The target is the regulatory protein RecX from Ligilactobacillus agilis.

Target sequence: MQGDARKGAIEEYAARQSAYARQEERVKTIKGLVKLNFTKEQIIDFLTQNLNLSQQEADNAYNQAMATA

Starting nanobody, numbered sequentially along the chain: QVQLQESGGGLVQAGGSLRLSCTVSGRISSNALIGWFRQAAGKGREFVAAMYWDSDKAYHTDSVKGRFTISKDSAKNTMYLQMNSLKPEDTAVYYCAHIARYRYGGRYKAYFNWGQGTQVTVSS

A model of the two together, with the target as the first chain:
């Protein structure tokens, strides 16, 4: 059990770092699609179909991107 | 349903140039967008540039503006990405995409058709 808990903490840290890096790239993509006049729904389609995000994760990624300058 | 075939990738030194080509087979509808995305190792797919197929309106992501230019040859059903002043951070698999946008059940939807990708490696 102790080895499993330590392994889980390492995996969670790695996942968090990967999510941060992926969100930075997503911001560039989301903003590009906005400039091409994609709607939020269409951008959500990109994120769910091609980046394997859940609907909720895609919504969060979009909102975070639109909050940045 | 369209099929996309990329070519032109390869190994190039920093500061060099490459031209990617994407040939589209099948019917390209009005309002279709065709563009380029890239995916570096361990990262997600990132927008690079796209243009409307039925106009000259194009957009490039900020990190490639002035260095990359998207263009098309409608007679050959081919899209190009001219990549100049290449940097090691441009290293990625480059994918051509055909993007269909439509309405379904009162909602605005998009479907992305991808090519197989072509590797671009920029050495320092």

All structures and outcomes here are computational predictions, not experimental measurements.

The first variant is Leu33Val, in CDR1, where the leucine rests against Phe38 in a target loop. It ranks higher than the starting design and becomes the parent sequence. Valine keeps the Phe38 contact, so the shorter side chain may simply fit the space more comfortably. An unfavorable approach between binder Glu46 and target Glu25 also disappears, which could contribute.

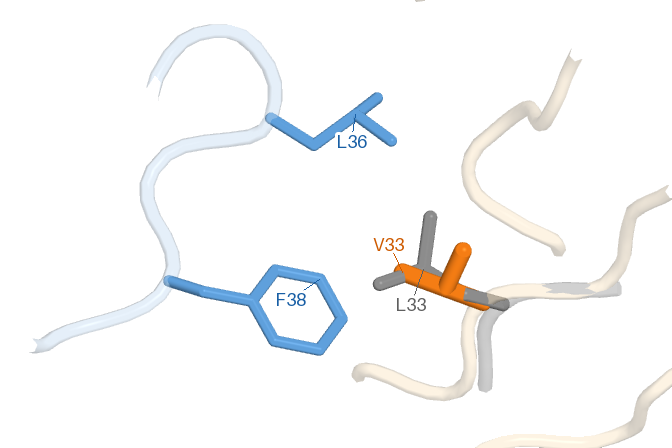
Leu33Val beside target Leu36 and Phe38, with the old side chain in gray, the new one in orange and target residues in blue. The close-ups each come from a single predicted structure, whose polar contacts are dashed; the description keeps to bonds found in a majority of the models.

Tyr52Phe + Arg101Gln + Tyr111Glu spans CDR2 and CDR3. Tyr52 lies against target Leu36 and hydrogen-bonds to its backbone, Arg101 contacts target Phe38 and Gln42, and Tyr111 grazes target Gln49. The calculation disfavors this variant. Phenylalanine lacks the hydroxyl for the hydrogen bond, glutamine keeps only the Phe38 contact, and glutamate finds no lasting partner. Any of these losses could be responsible.

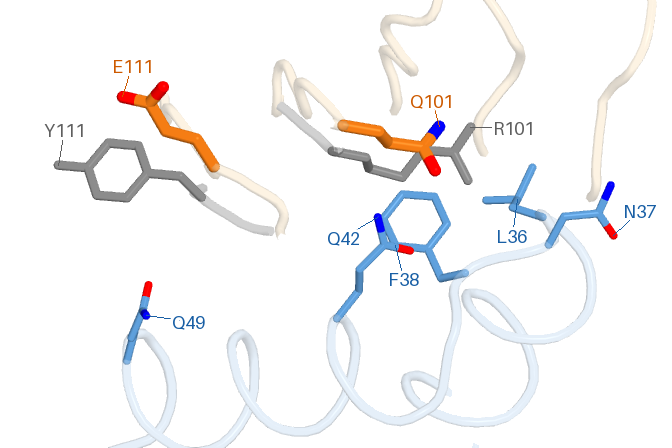
Arg101Gln and Tyr111Glu with target Leu36, Asn37, Phe38, Gln42 and Gln49.

Tyr52Ser + Tyr102Leu + Tyr108Lys replaces the tyrosine on target Leu36 and two in CDR3. Tyr102 only brushes target Gln42, while Tyr108 covers target Thr39 and Gln42 and bonds to Glu41 through its backbone. The combination ranks lower. Ser52 and Leu102 make no steady contact, and Lys108 keeps the backbone bond but leaves Thr39. New hydrogen bonds from binder Lys57 apparently do not make up for the lost packing.

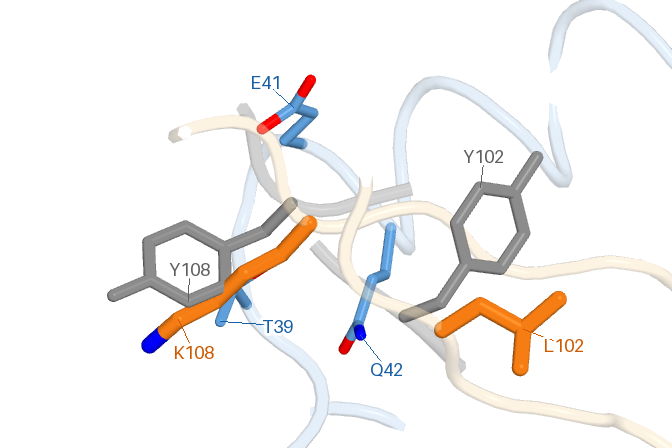
Tyr108Lys and Tyr102Leu near target Thr39, Glu41 and Gln42.

In Ala50Arg + Tyr108Asp + Lys109Glu, the CDR2 alanine lies at the edge of target Leu36, Tyr108 sits by target Thr39, Glu41 and Gln42, and Lys109 forms a salt bridge with target Asp45. This variant is predicted to be severely damaging, and no reliable complex emerges. Placing two acids beside the target's Glu41 and Asp45 probably causes repulsion, though a bulky arginine near Leu36 could also interfere.

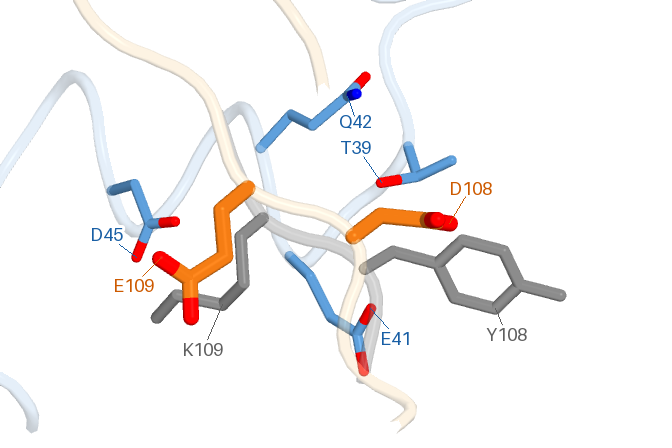
Tyr108Asp and Lys109Glu with target Thr39, Glu41, Gln42 and Asp45.

Tyr52His + Asp56Gly + Tyr59Thr lies entirely in CDR2. Tyr52 holds target Leu36, Asp56 has no regular partner, and Tyr59 lies across Gly32, Lys35 and Leu36 of a target helix. The variant ranks better, and all three edits enter the parent sequence. Histidine preserves both the packing and the hydrogen bond at Leu36, threonine still meets Lys35 and Leu36, and glycine stays clear of the target. Smaller residues may let the loop settle more easily, but no single edit can be credited.

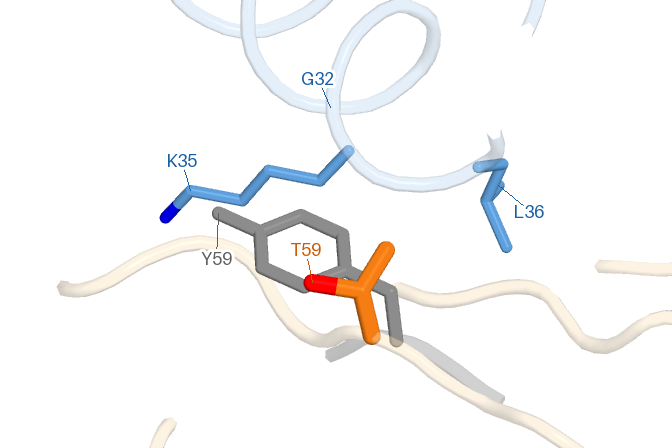
Tyr59Thr against target Gly32, Lys35 and Leu36.

Phe112Trp enlarges a CDR3 ring that leans on Phe46 in a target helix. It is disfavored by the calculation. Tryptophan reaches target Leu33 and Phe38 as well as Phe46, so touching more of this hydrophobic patch is not enough. The larger ring may crowd it.

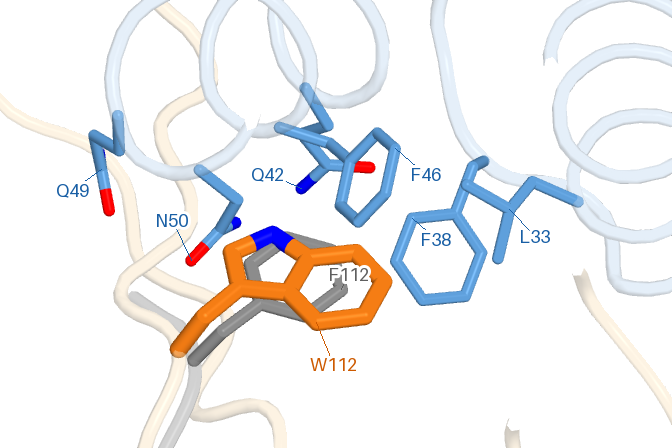
Phe112Trp among target Leu33, Phe38, Gln42, Phe46, Gln49 and Asn50.

Ile99Phe alters the CDR3 residue that rests on target Phe38, and it ranks worse than the parent sequence. The new ring spreads over target Leu33, Phe38 and Phe46, while binder Lys43 loses touch with target Glu25. The extra bulk may shift how the nanobody sits.

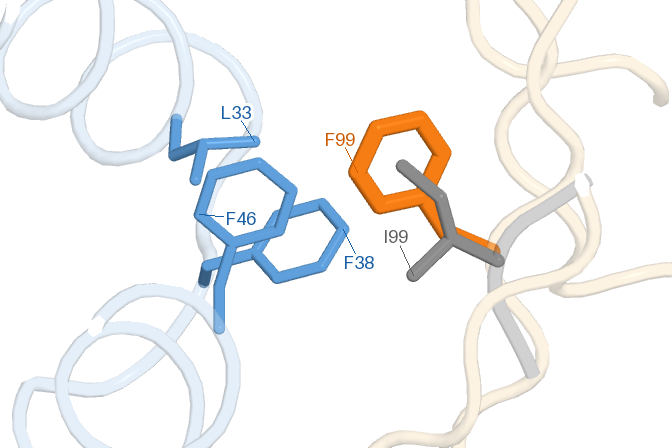
Ile99Phe facing target Leu33, Phe38 and Phe46.

Thr59Leu revisits the CDR2 position beside target Lys35 and Leu36. The result ranks lower. Leucine adds contact with target Gly32, so the contacts alone do not explain the decline. A small polar side chain may suit this helix surface better.

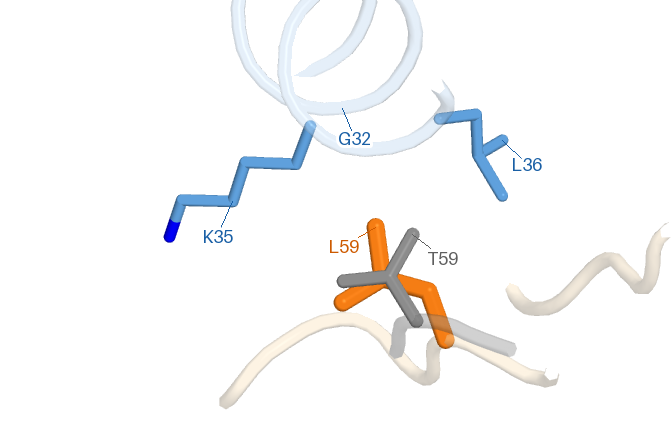
Thr59Leu beside target Gly32, Lys35 and Leu36.

Val33Gly + Arg107Ser + Phe112Leu changes the valine on target Phe38, a CDR3 arginine that skims target Glu41, and the ring on target Phe46. It ranks far worse, with no dependable binding mode predicted. Trimming hydrophobic contacts at both target phenylalanines together is a plausible cause, and glycine may also loosen CDR1.

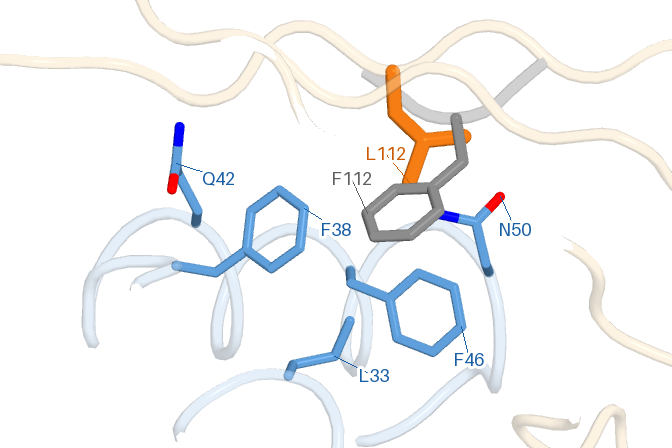
Phe112Leu with target Leu33, Phe38, Gln42, Phe46 and Asn50.

Val33Ile adds one carbon to the side chain against target Phe38. The calculation disfavors it. Isoleucine touches target Leu36 too, but framework Phe37 of the binder loses contact with target Thr29. Since valine outranks both leucine and isoleucine, this site seems to have room for only a compact hydrophobic group.

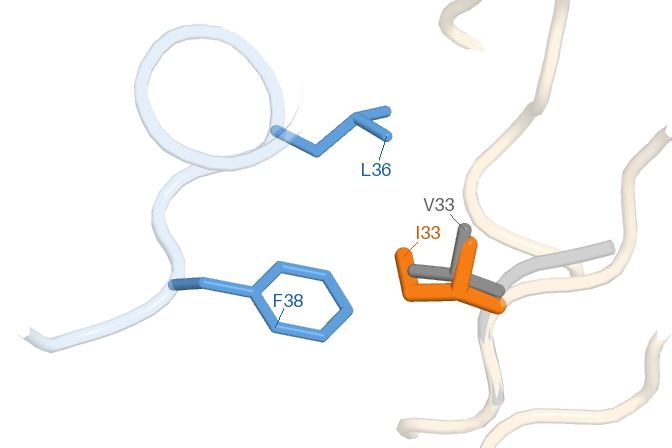
Val33Ile next to target Leu36 and Phe38.

Phe112Thr puts a small polar residue in place of the ring on target Phe46. It is predicted to be strongly advantageous and joins the parent sequence. Threonine still touches Phe46 and adds a hydrogen bond to target Asn50. Binder Ile99 now reaches Phe46 as well, and Tyr108 rests against target Glu41. Removing the ring probably lets CDR3 sit closer while the hydroxyl engages a polar neighbor, a reading consistent with the poorer showing of tryptophan.

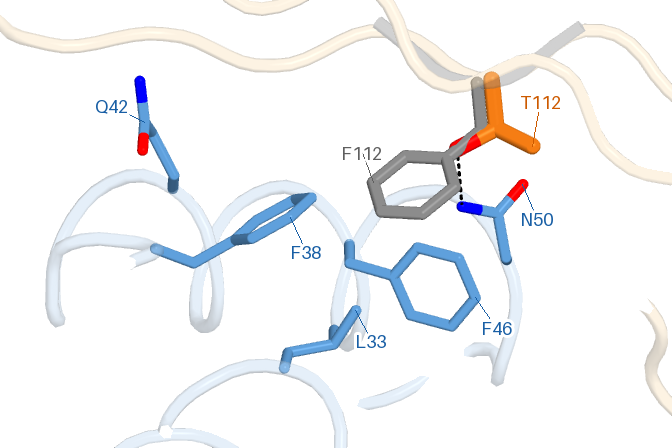
Phe112Thr among target Leu33, Phe38, Gln42, Phe46 and Asn50.

Ile99Trp replaces an isoleucine that now spans target Phe38 and Phe46. This variant ranks far lower, and the calculation cannot place it on the target with confidence. As with phenylalanine at this position, the likely problem is an aromatic ring too large for the space.

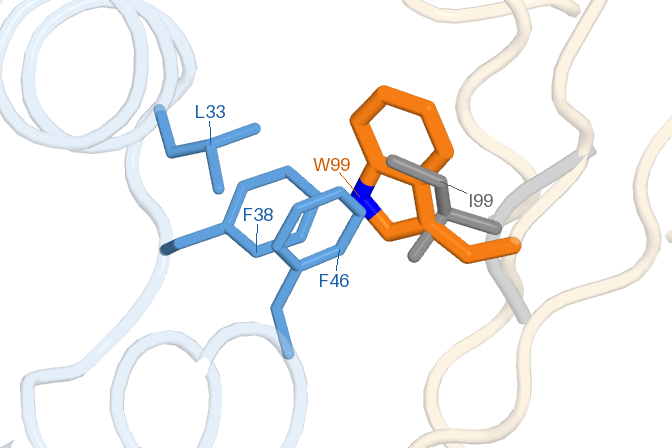
Ile99Trp laid onto the pose of the parent sequence, with target Leu33, Phe38 and Phe46.

Lys57Leu changes a CDR2 residue at the fringe of target Lys35, Leu36 and Asn37. It ranks about level with the parent sequence and is not kept. Leucine settles against Leu36, but binder His52 loses its packing and hydrogen bond there. One contact seems to be traded for another.

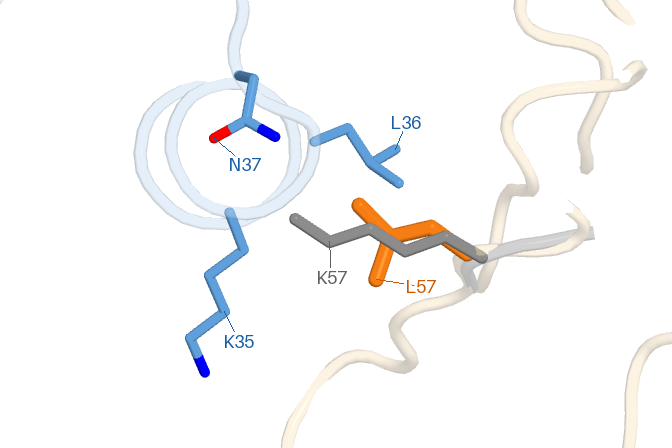
Lys57Leu near target Lys35, Leu36 and Asn37.

Arg107Asn removes a positive charge that only grazes target Glu41. The edit is predicted to be tolerated, with no gain that would carry it forward. Asparagine makes no lasting contact, suggesting that the arginine contributes little. Binder Phe47 and His52 also lose their hold on target Leu36, and the contacts do not reveal why this costs so little.

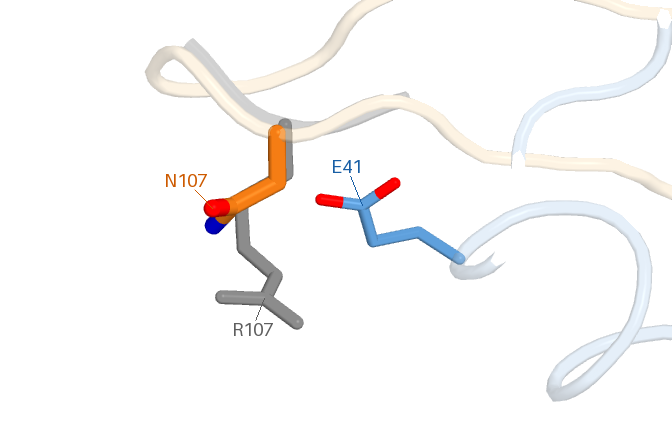
Arg107Asn with target Glu41.

Thr59Ser removes a methyl group from the residue lying along target Gly32, Lys35 and Leu36. The ranking hardly moves, and threonine stays. Serine gives up the Lys35 contact but keeps Leu36 and hydrogen-bonds to the Gly32 backbone. Either small hydroxyl-bearing residue appears to suit the site.

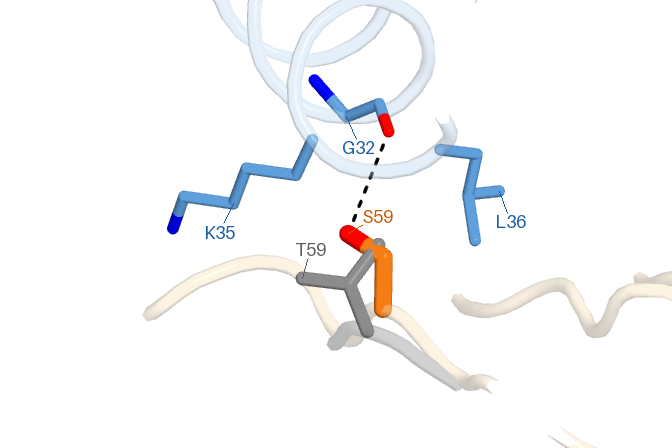
Thr59Ser along target Gly32, Lys35 and Leu36.

Tyr108Trp enlarges the ring that covers target Thr39, Glu41 and Gln42. It is neither favored nor disfavored, so tyrosine remains. Tryptophan retains the contacts with Thr39 and Gln42 and the backbone hydrogen bond to Glu41. The site appears open enough to accept bulk without rewarding it.

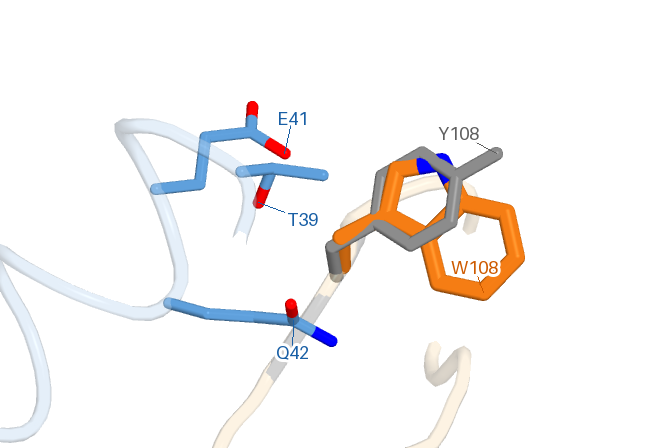
Tyr108Trp over target Thr39, Glu41 and Gln42.

Tyr108Asn puts a small amide on the same Thr39, Glu41 and Gln42 surface of the target. It ranks much the same and is not adopted. Asparagine keeps the tyrosine's contacts and adds a side-chain hydrogen bond to Glu41, while binder Arg101 loses its bond to target Asn37. The backbone bond, shared by tyrosine, tryptophan and asparagine, may matter more here than side-chain size.

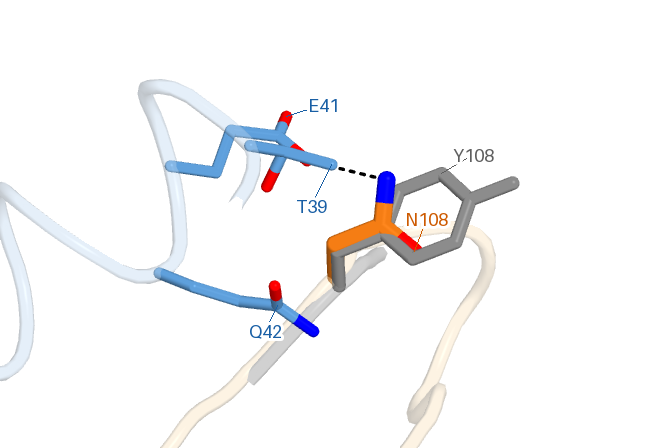
Tyr108Asn beside target Thr39, Glu41 and Gln42.

Lys109Arg exchanges the residue that pairs with target Asp45 and bonds through its backbone to target Gln42. The calculation treats it as neutral, and lysine is retained. Arginine reproduces both interactions, so either positive side chain seems to serve.

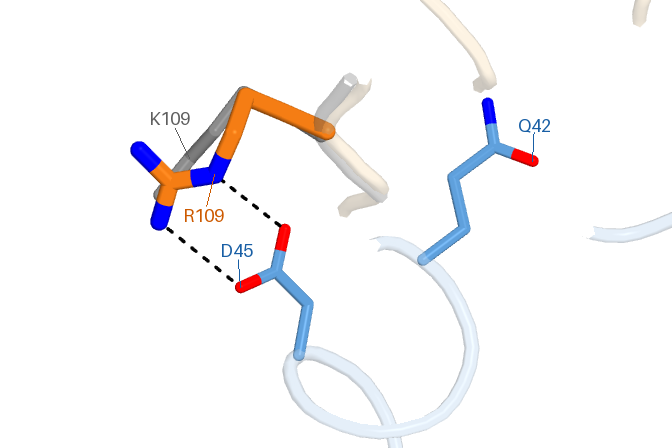
Lys109Arg with target Gln42 and Asp45.

Ala32Gly changes a CDR1 residue that has no steady contact with the target. The ranking is essentially unchanged, and the edit is left out. Glycine makes no contact either, as expected for a position outside the interface.

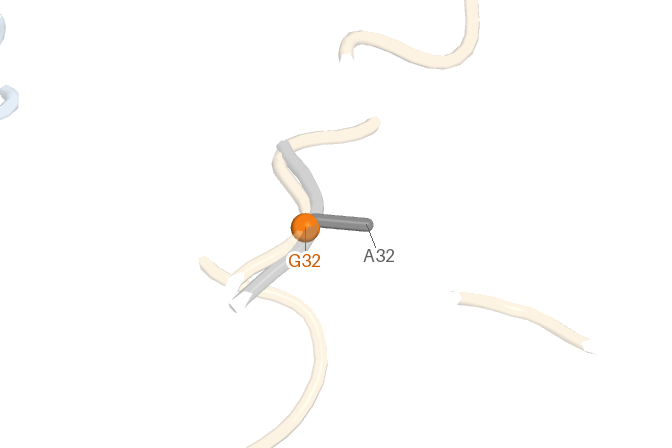
Ala32Gly, with no target residue close enough to be drawn.

The best design carries Leu33Val + Tyr52His + Asp56Gly + Tyr59Thr + Phe112Thr. It ranks far higher than the starting nanobody, and its interface is predicted with confidence.

Final sequence: QVQLQESGGGLVQAGGSLRLSCTVSGRISSNAVIGWFRQAAGKGREFVAAMHWDSGKATHTDSVKGRFTISKDSAKNTMYLQMNSLKPEDTAVYYCAHIARYRYGGRYKAYTNWGQGTQVTVSS

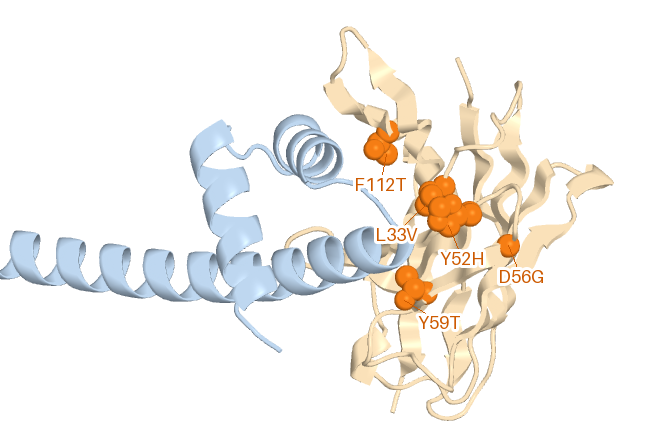
The final complex, with the target in pale blue, the binder in pale orange and the side chains that differ from the start as orange spheres.

The predictions favor compact side chains against the target's hydrophobic patch at Phe38 and Phe46. That means valine at binder position 33, isoleucine at 99 and, most clearly, threonine at 112, which also reaches target Asn50. Around target Leu36, they favor a CDR2 with histidine at 52, able to pack and hydrogen-bond, and threonine or serine at 59. Along the target's Glu41 to Asp45 stretch, lysine or arginine at 109 supplies the salt bridge, while 108 accepts tyrosine, tryptophan or asparagine. Binder positions 32, 57 and 107 are indifferent to the edits tried singly.

In the final model, binder Arg101 and Ala110 add hydrogen bonds. Framework Phe37 and Trp114 meet target Phe46, Phe47 lies on the helix bearing target Leu36, and Glu46 pairs with target Lys28, though none of these six binder residues is tested alone. The calculations argue against aromatic bulk at 99 and 112, larger aliphatic residues at 33 and leucine at 59, even where these make more contacts. Less certainly, they also argue against acids facing target Glu41 and Asp45.